# Stepwise changes to a nanobody against thioredoxin

The target is thioredoxin from a Thermoproteota archaeon: MVGELEDEELERILEKKYKEILKEFEKAKLKYGKPIVLNSNNFDEYIHKAKFAIIDFWAEWCMPCKIIAPIIEELAREYPDVLFGKVNVDENPDLAERFYVSAIPTLIIFKNGEYRDRIVGVIPKIKLQKLINSYRRI

The starting nanobody, numbered sequentially like the target: QVQLQESGGGLVQPGGSLRLSCAASGSDFSKYAFGWYRQPPGKQREWVATISSGGNTNYADSVKGRFAISRDNAKNTVYLQMNDLKPEDTAVYYCNASRGPYQSWGQGTQVTVSS

Here is the predicted structure of the unmutated complex.
Amino acid sequence: MVGELEDEELERILEKKYKEILKEFEKAKLKYGKPIVLNSNNFDEYIHKAKFAIIDFWAEWCMPCKIIAPIIEELAREYPDVLFGKVNVDENPDLAERFYVSAIPTLIIFKNGEYRDRIVGVIPKIKLQKLINSYRRI
Amino acid sequence: QVQLQESGGGLVQPGGSLRLSCAASGSDFSKYAFGWYRQPPGKQREWVATISSGGNTNYADSVKGRFAISRDNAKNTVYLQMNDLKPEDTAVYYCNASRGPYQSWGQGTQVTVSS
């Protein structure tokens, strides 16, 4: 009996496990895992829903922005529960004006939908990681 | 820097309408984005609608098609027109203004939708 299960009991155990796995998949679908393109039409909904967000304000002509982009992609994979948003300032001048973005790249940090901090210019990955870890624990 | 005062809340029957007003005082009204948020009884505050400095509007799915946010830069006032009200819309409604690191909140106005 121990070590062997009835066919009905085994099916029940497997069904329970299957439901648990599906529940974890549905939870994972609510996580990001990659940078999200934001614009004036979706910005506020995404920011309000995210418990923690880092928003990269950038433009095609901005060479330092190209240094930050791969760092943001790496961190988005490492922190799938963090919203890493990208806002193109040429396509979204109202968002850039709203947040006083006069130099790029600028990273703006939101927690629970509220503005918390900003970083102007290029930042090393490890410094940004430390900031993420600090803000998430609080 | 703006100061905000909401008004227009009250008791209304399901299917009814209310218009909320948010009077802003201070400088640079036209440069702020404004939003409406609400806190239902026993729940966390949730986003309802936002209007940008340029007049672009966005809405939460739960109110889309029933609520309309607008602004009047000449009167320094933001409005929330609420139509087809439901018991689920019962909440304290807060106005928010944001511009860069500057955020301001009003003190709220109660909306109660009940038979």
């Amino acid at each position: 009996m121990v070590g062997e299960l009835e066919d009905e009991e085994l099916e029940r155990i497997l069904e329970k496990k299957y439901k648990e796995i599906l529940k974890e998949f549905e939870k994972a679908k609510l996580k990001y895992g990659k940078p999200i393109v934001l614009n004036s039409n979706n910005f506020d909904e995404y920011i309000h829903k995210a418990k923690f967000a880092i928003i990269d304000f950038w433009a095609e002509w901005c060479m330092p922005c190209k240094i930050i982009a791969p760092i943001i992609e790496e961190l988005a994979r490492e922190y799938p529960d963090v919203l890493f948003g990208k806002v193109n300032v040429d396509e979204n001048p109202d968002l850039a004006e709203r947040f006083y973005v006069s130099a790029i790249p600028t990273l703006i940090i939101f927690k629970n939908g509220e503005y918390r901090d900003r970083i102007v210019g290029v930042i090393p990955k490890i410094k940004l990681q430390k900031l993420i870890n600090s803000y998430r624990r609080i | 820097q703006v100061q905000l005062q909401e008004s227009g809340g009250g008791l209304v029957q399901p299917g009814g309408s209310l218009r909320l007003s948010c009077a802003a005082s201070g400088s640079d009204f036209s440069k702020y984005a404004f939003g409406w948020y609400r806190q239902p009884p026993g729940k966390q505050r949730e986003w309802v609608a936002t209007i940008s400095s340029g007049g672009n509007t966005n809405y939460a799915d739960s109110v889309k098609g029933r609520f309309a946010i607008s602004r009047d830069n000449a009167k320094n006032t933001v409005y929330l027109q609420m139509n087809d009200l439901k018991p689920e819309d019962t909440a304290v409604y807060y106005c928010n203004a944001s511009r860069g690191p500057y955020q301001s909140w009003g003190q709220g106005t109660q909306v109660t939708v009940s038979s």

Every structure and effect on binding described here was computed, not measured.

1. The first step combined A33->V in the nanobody's CDR1 with P101->D and Y102->L in CDR3. A33 had rested against target R98 and P101 against target Y115, while Y102 had no steady partner. The variant ranked worse than the starting design, which remained the incumbent. It had no reliable binding pose, and no single replacement could be blamed.

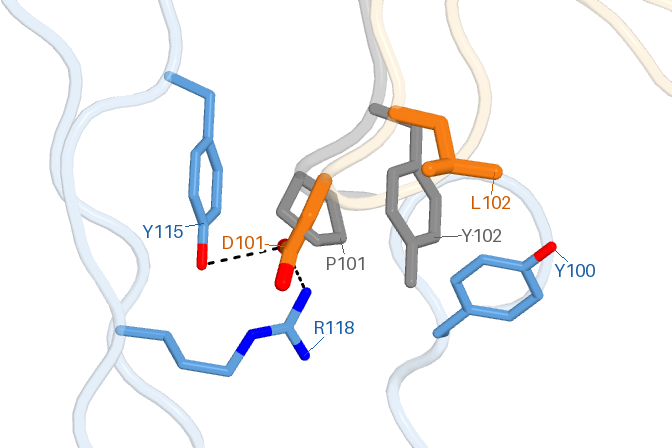
P101->D and Y102->L near target Y100, Y115 and R118, with old side chains gray, new ones orange and target residues blue. Here and below, any dashes link polar atoms that lie close in one sampled model; the text follows the consensus of the predictions, so the two can differ.

2. S53->D in CDR2 accompanied R99->Y and Y102->V. S53 had grazed target E97, R99 had packed against and hydrogen-bonded to target Y100, and Y102 lacked a regular contact. Predicted binding was weaker, and the pose became uncertain. Placing an aspartate near E97 or removing the arginine may have contributed.

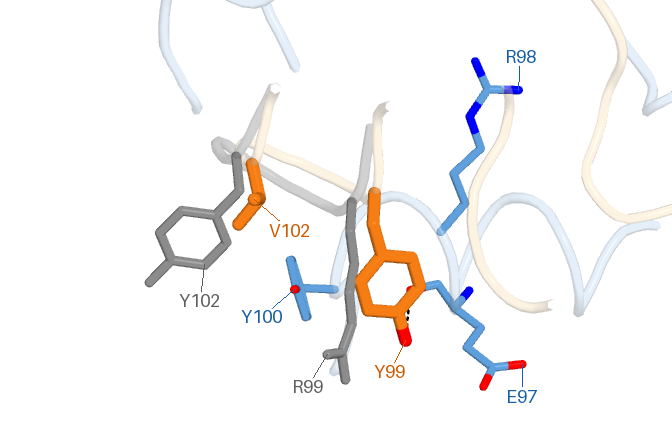
R99->Y and Y102->V with target E97, R98 and Y100.

3. S98->W and R99->L replaced the CDR3 residues that hydrogen-bonded to target R98 and Y100, respectively. This design scored below the incumbent and could not be placed with confidence. Tryptophan may have been too bulky, and leucine's side chain cannot form hydrogen bonds.

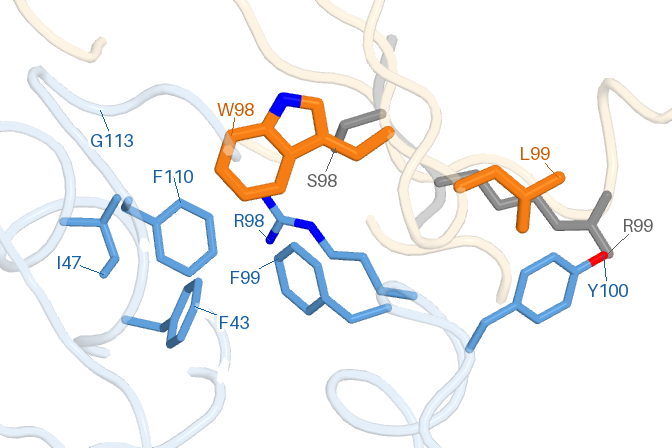
S98->W and R99->L with target residues including R98, F99 and Y100.

4. N56->T altered a CDR2 residue that brushed target D94, and S98->T altered the serine bonded to target R98. The pair came out behind in the prediction. Both replacements were chemically mild, and with no dependable pose, the cause remained unclear.

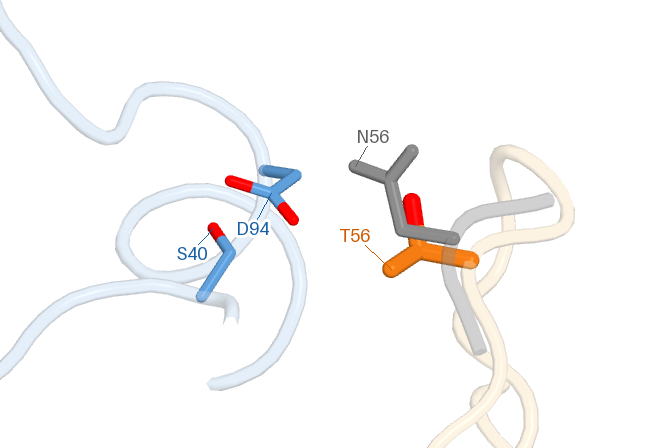
N56->T with target S40 and D94.

5. A33->L enlarged the small side chain lying against target R98. The nanobody was predicted to bind worse, and it lost its well-defined pose. Since this replacement came alone, it suggested that there was little spare room beside R98.

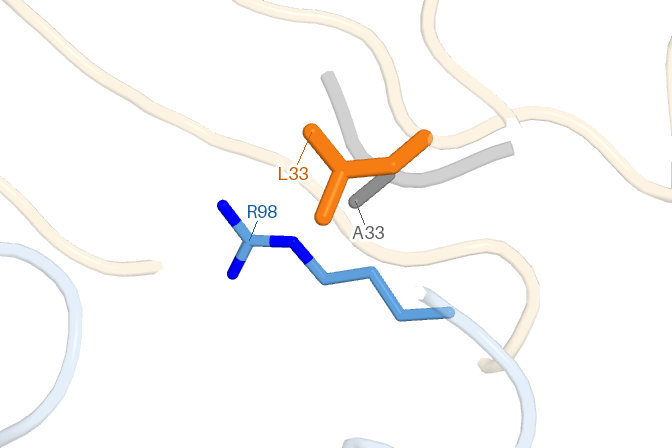
A33->L with target R98.

6. R99->I and P101->I changed the CDR3 residues resting on target Y100 and Y115. The result ranked worse, again with no convincing pose, so the starting design stayed. Losing arginine's polar contact or proline's restraint on the loop could have been responsible.

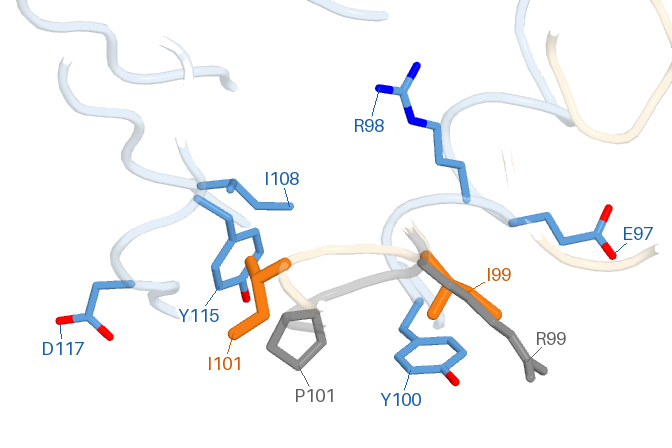
R99->I and P101->I, overlaid on the earlier pose, with target residues including Y100 and Y115.

7. S53->N, S98->T and Q103->S were made together. S53 had lightly touched target E97, S98 had bonded to target R98, and Q103 had skimmed target E114 and Y115. The variant scored above the incumbent and replaced it. N53 made light contact with target D94, E97 and R98, T98 only grazed R98, and S103 had no steady partner. Elsewhere, nanobody N58 settled against target D44, and nanobody K64 formed a salt bridge with target E45. The benefit may have come from these indirect gains, but could not be assigned to one replacement.

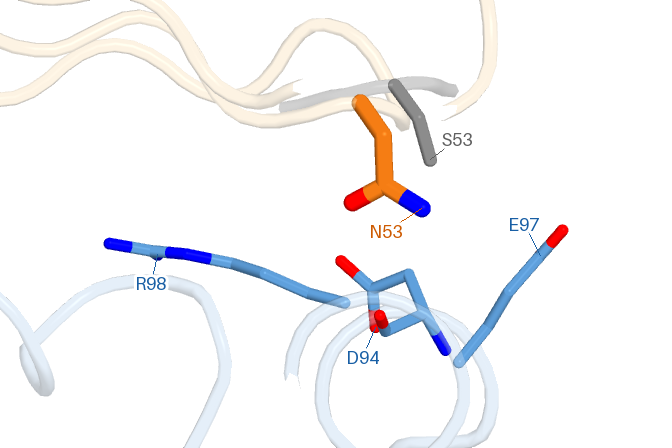
S53->N with target D94, E97 and R98.

8. N56->S shortened a CDR2 side chain that now lay against target S40. Predicted binding was much stronger, and this design became the incumbent. S56 kept the same partner, so the contacts did not explain the gain. Perhaps the smaller residue fitted more easily.

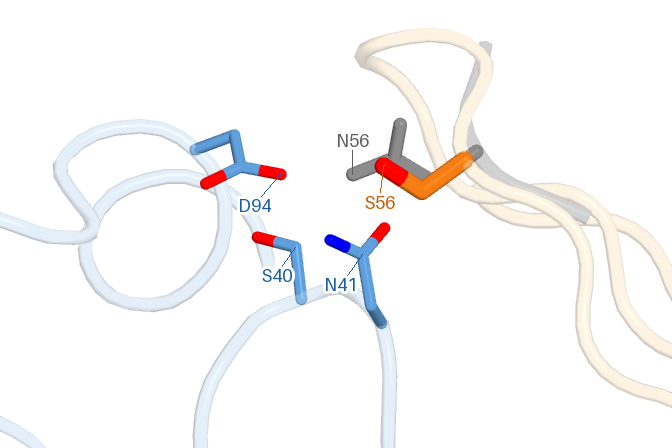
N56->S with target S40, N41 and D94.

9. G100->D and Y102->G changed CDR3, where G100 had shared a backbone hydrogen bond with target R98 and Y102 now leaned on target Y100. The variant fell far behind in the prediction and had no trustworthy pose. The loop may have needed glycine's conformational freedom at position 100, the aromatic contact at 102, or both.

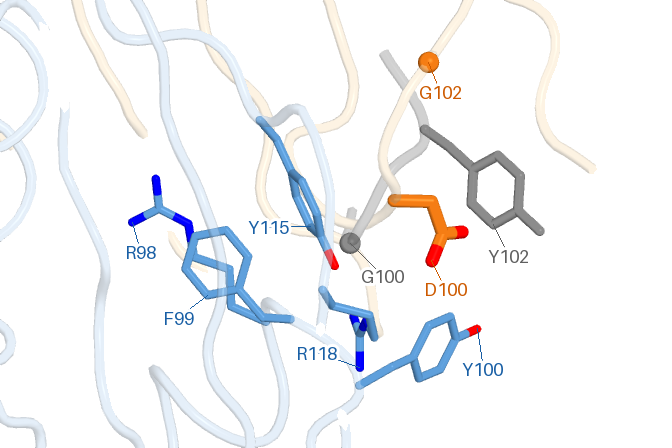
G100->D and Y102->G with target residues including R98, F99 and Y100.

10. G54->R put a long, positive side chain on a CDR2 position that had only brushed target D94. It scored far below the incumbent. Yet R54 lay against target P93 and D94 and formed a salt bridge with target E97, to which nanobody N53 also gained a hydrogen bond. Nanobody S56 lost its contact with target S40. The new interactions may have come at the expense of the loop's fit.

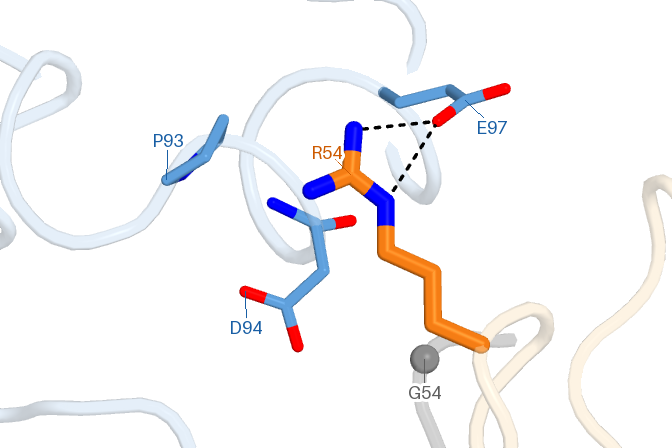
G54->R with target P93, D94 and E97.

11. A33->H was combined with N58->S and Y59->F in CDR2. A33 had rested on target R98, N58 had bonded to the backbone of target S40 and touched target D44, and Y59 had grazed target E45. The design ranked far worse, and its pose was unresolved. Crowding at position 33 would agree with step 5, although shortening N58 could also have mattered.

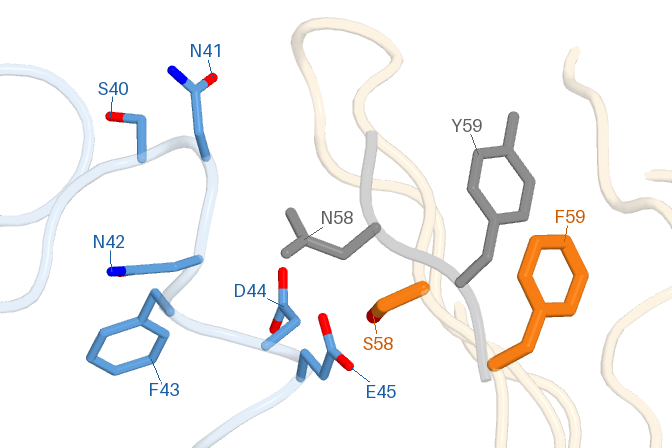
N58->S and Y59->F with target S40 through E45.

12. S52->L in CDR2 came with P101->K and Y102->P. S52 had lightly touched target D94 and R98, P101 had packed against target Y100 and Y115, and Y102 against target Y100. The variant was predicted to bind much worse. L52 reached target S40, D94, L95 and R98, while nanobody T50 and G54 gained hydrogen bonds to target D44 and D94, respectively. However, K101 kept only Y115, and P102 had no steady contact. Poorer CDR3 packing, or a leucine among mostly polar residues, may have outweighed the gains.

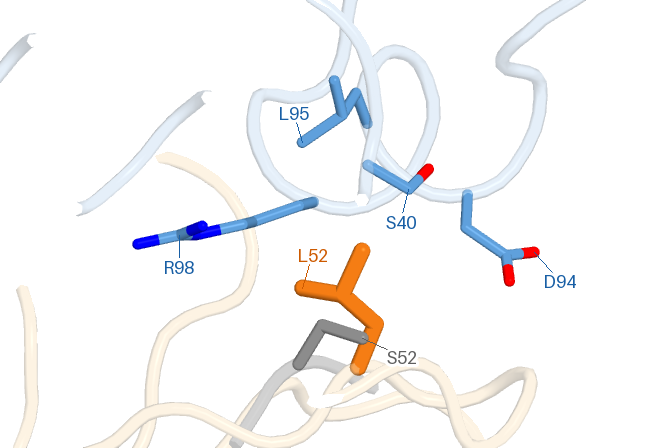
S52->L with target S40, D94, L95 and R98.

13. N53->S and G54->R were paired. N53 had been hydrogen-bonded to the backbone of target D94, which G54 just touched. The pair came out ahead in the prediction and became the incumbent. S53 bonded to target E97, and R54 formed salt bridges with both D94 and E97. The pose shifted, so that nanobody R45 gained packing and a backbone hydrogen bond with target H48, and nanobody T50 bonded to target D44. Nanobody W47, S56 and N58 lost their packing against target H48, S40 and D44, respectively. Compared with step 10, the only difference was serine at 53, which may have given the arginine room to reach both acids.

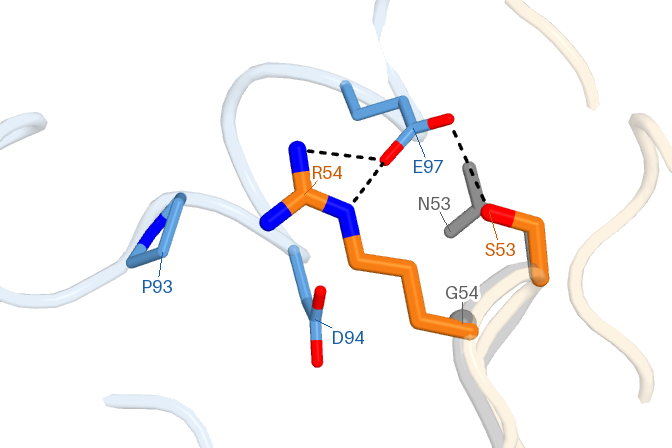
N53->S and G54->R with target P93, D94 and E97, the old binder overlaid on the new pose.

14. R54->Y exchanged the arginine bridging target D94 and E97 for an aromatic residue. Predicted binding was far weaker, with no reliable pose. Tyrosine offered bulk without positive charge, which probably suited this acidic patch poorly.

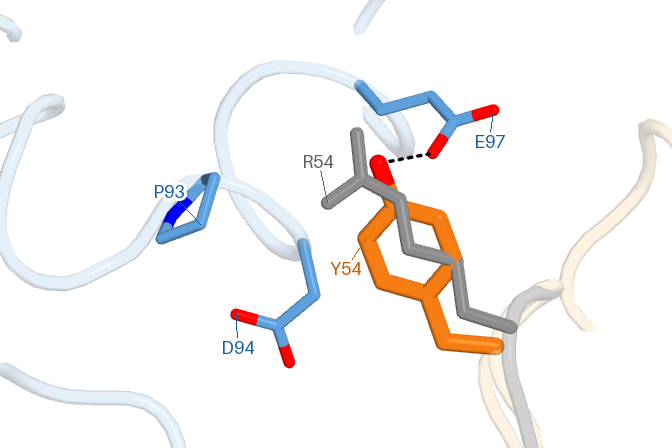
R54->Y with target P93, D94 and E97.

15. Y32->A in CDR1 joined T98->V and S103->Q. Y32 had no regular partner, T98 now packed against target R98, and S103 now hydrogen-bonded to target E114. The variant scored well below the incumbent. A32 remained without a partner, V98 touched target R98 and F99, and Q103 merely brushed target E114 and Y115. Nanobody R45 lost its hold on target H48, and nanobody N58 no longer packed against target S40. These losses may explain the result, though the replacements were not tested separately.

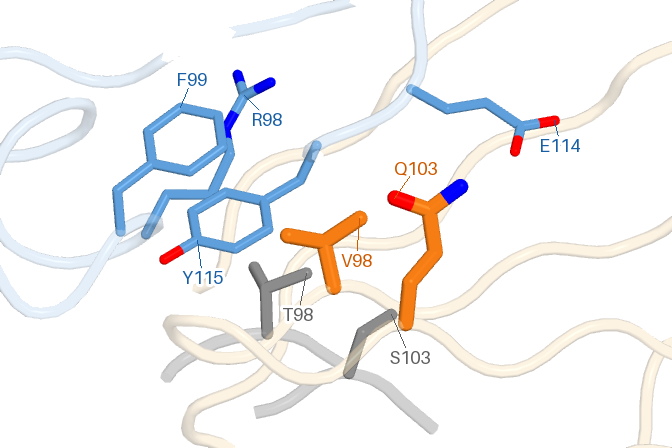
T98->V and S103->Q with target R98, F99, E114 and Y115.

16. R99->K kept the positive charge of the residue that packed against and hydrogen-bonded to target Y100. The design ranked about level with the incumbent, which was retained. K99 preserved the packing but not the bond. Nanobody T98 gained contact with target F99, while nanobody S103 lost its bond to target E114. The hydrogen bond to Y100 therefore appeared dispensable when a long, basic side chain remained.

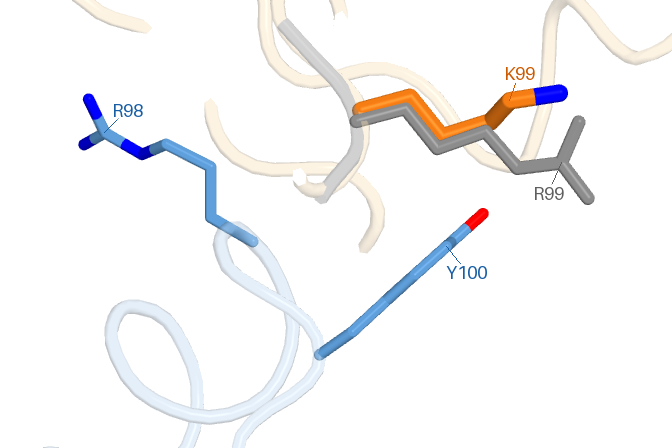
R99->K with target R98 and Y100.

The best design came from step 13. It carried G54->R, N56->S, S98->T and Q103->S, with position 53 back at serine, and ranked far better than the start, with a confidently predicted interface.

Its sequence was: QVQLQESGGGLVQPGGSLRLSCAASGSDFSKYAFGWYRQPPGKQREWVATISSRGSTNYADSVKGRFAISRDNAKNTVYLQMNDLKPEDTAVYYCNATRGPYSSWGQGTQVTVSS

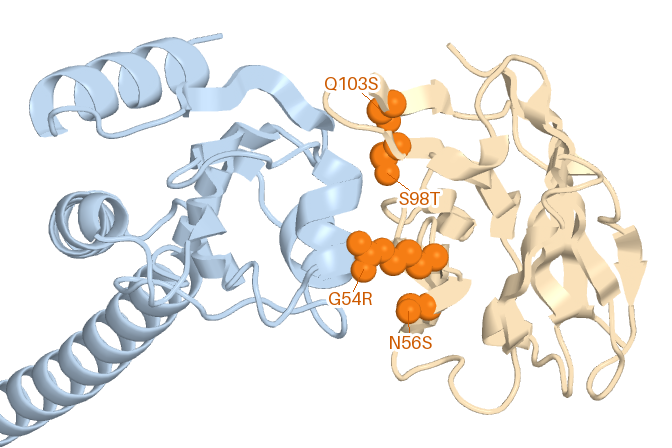
The final complex, with the target pale blue, the nanobody pale orange and side chains differing from the start as orange spheres.

Against this target, the predictions favored a positive side chain facing the acidic helical residues D94 and E97. Nanobody R54 filled that role, but helped only with serine, rather than asparagine, at 53. Small polar residues surrounded it, with S52 bonding to D94 and S53 to E97. Serine was also strongly favored over asparagine at 56, although it made no steady contact in the final pose.

Target R98 was met by nanobody A33, T98 and the backbone of G100, all compact residues. Target Y100 accepted packing from arginine or lysine at nanobody position 99, target Y115 lay against nanobody P101, and target E114 took hydrogen bonds from nanobody S103 and W105. At the other end, nanobody N58 and T50 bonded to target S40 and D44, framework W47 covered target D44 and E45, and framework Y37 and R45 held target H48. Most of these framework and neighboring contacts were never tested individually.

The predictions argued against bulk at nanobody position 33, tyrosine in place of R54, and R54 beside N53. Every variant that replaced G100 or P101, or made position 99 uncharged, also ranked worse, although each carried other replacements.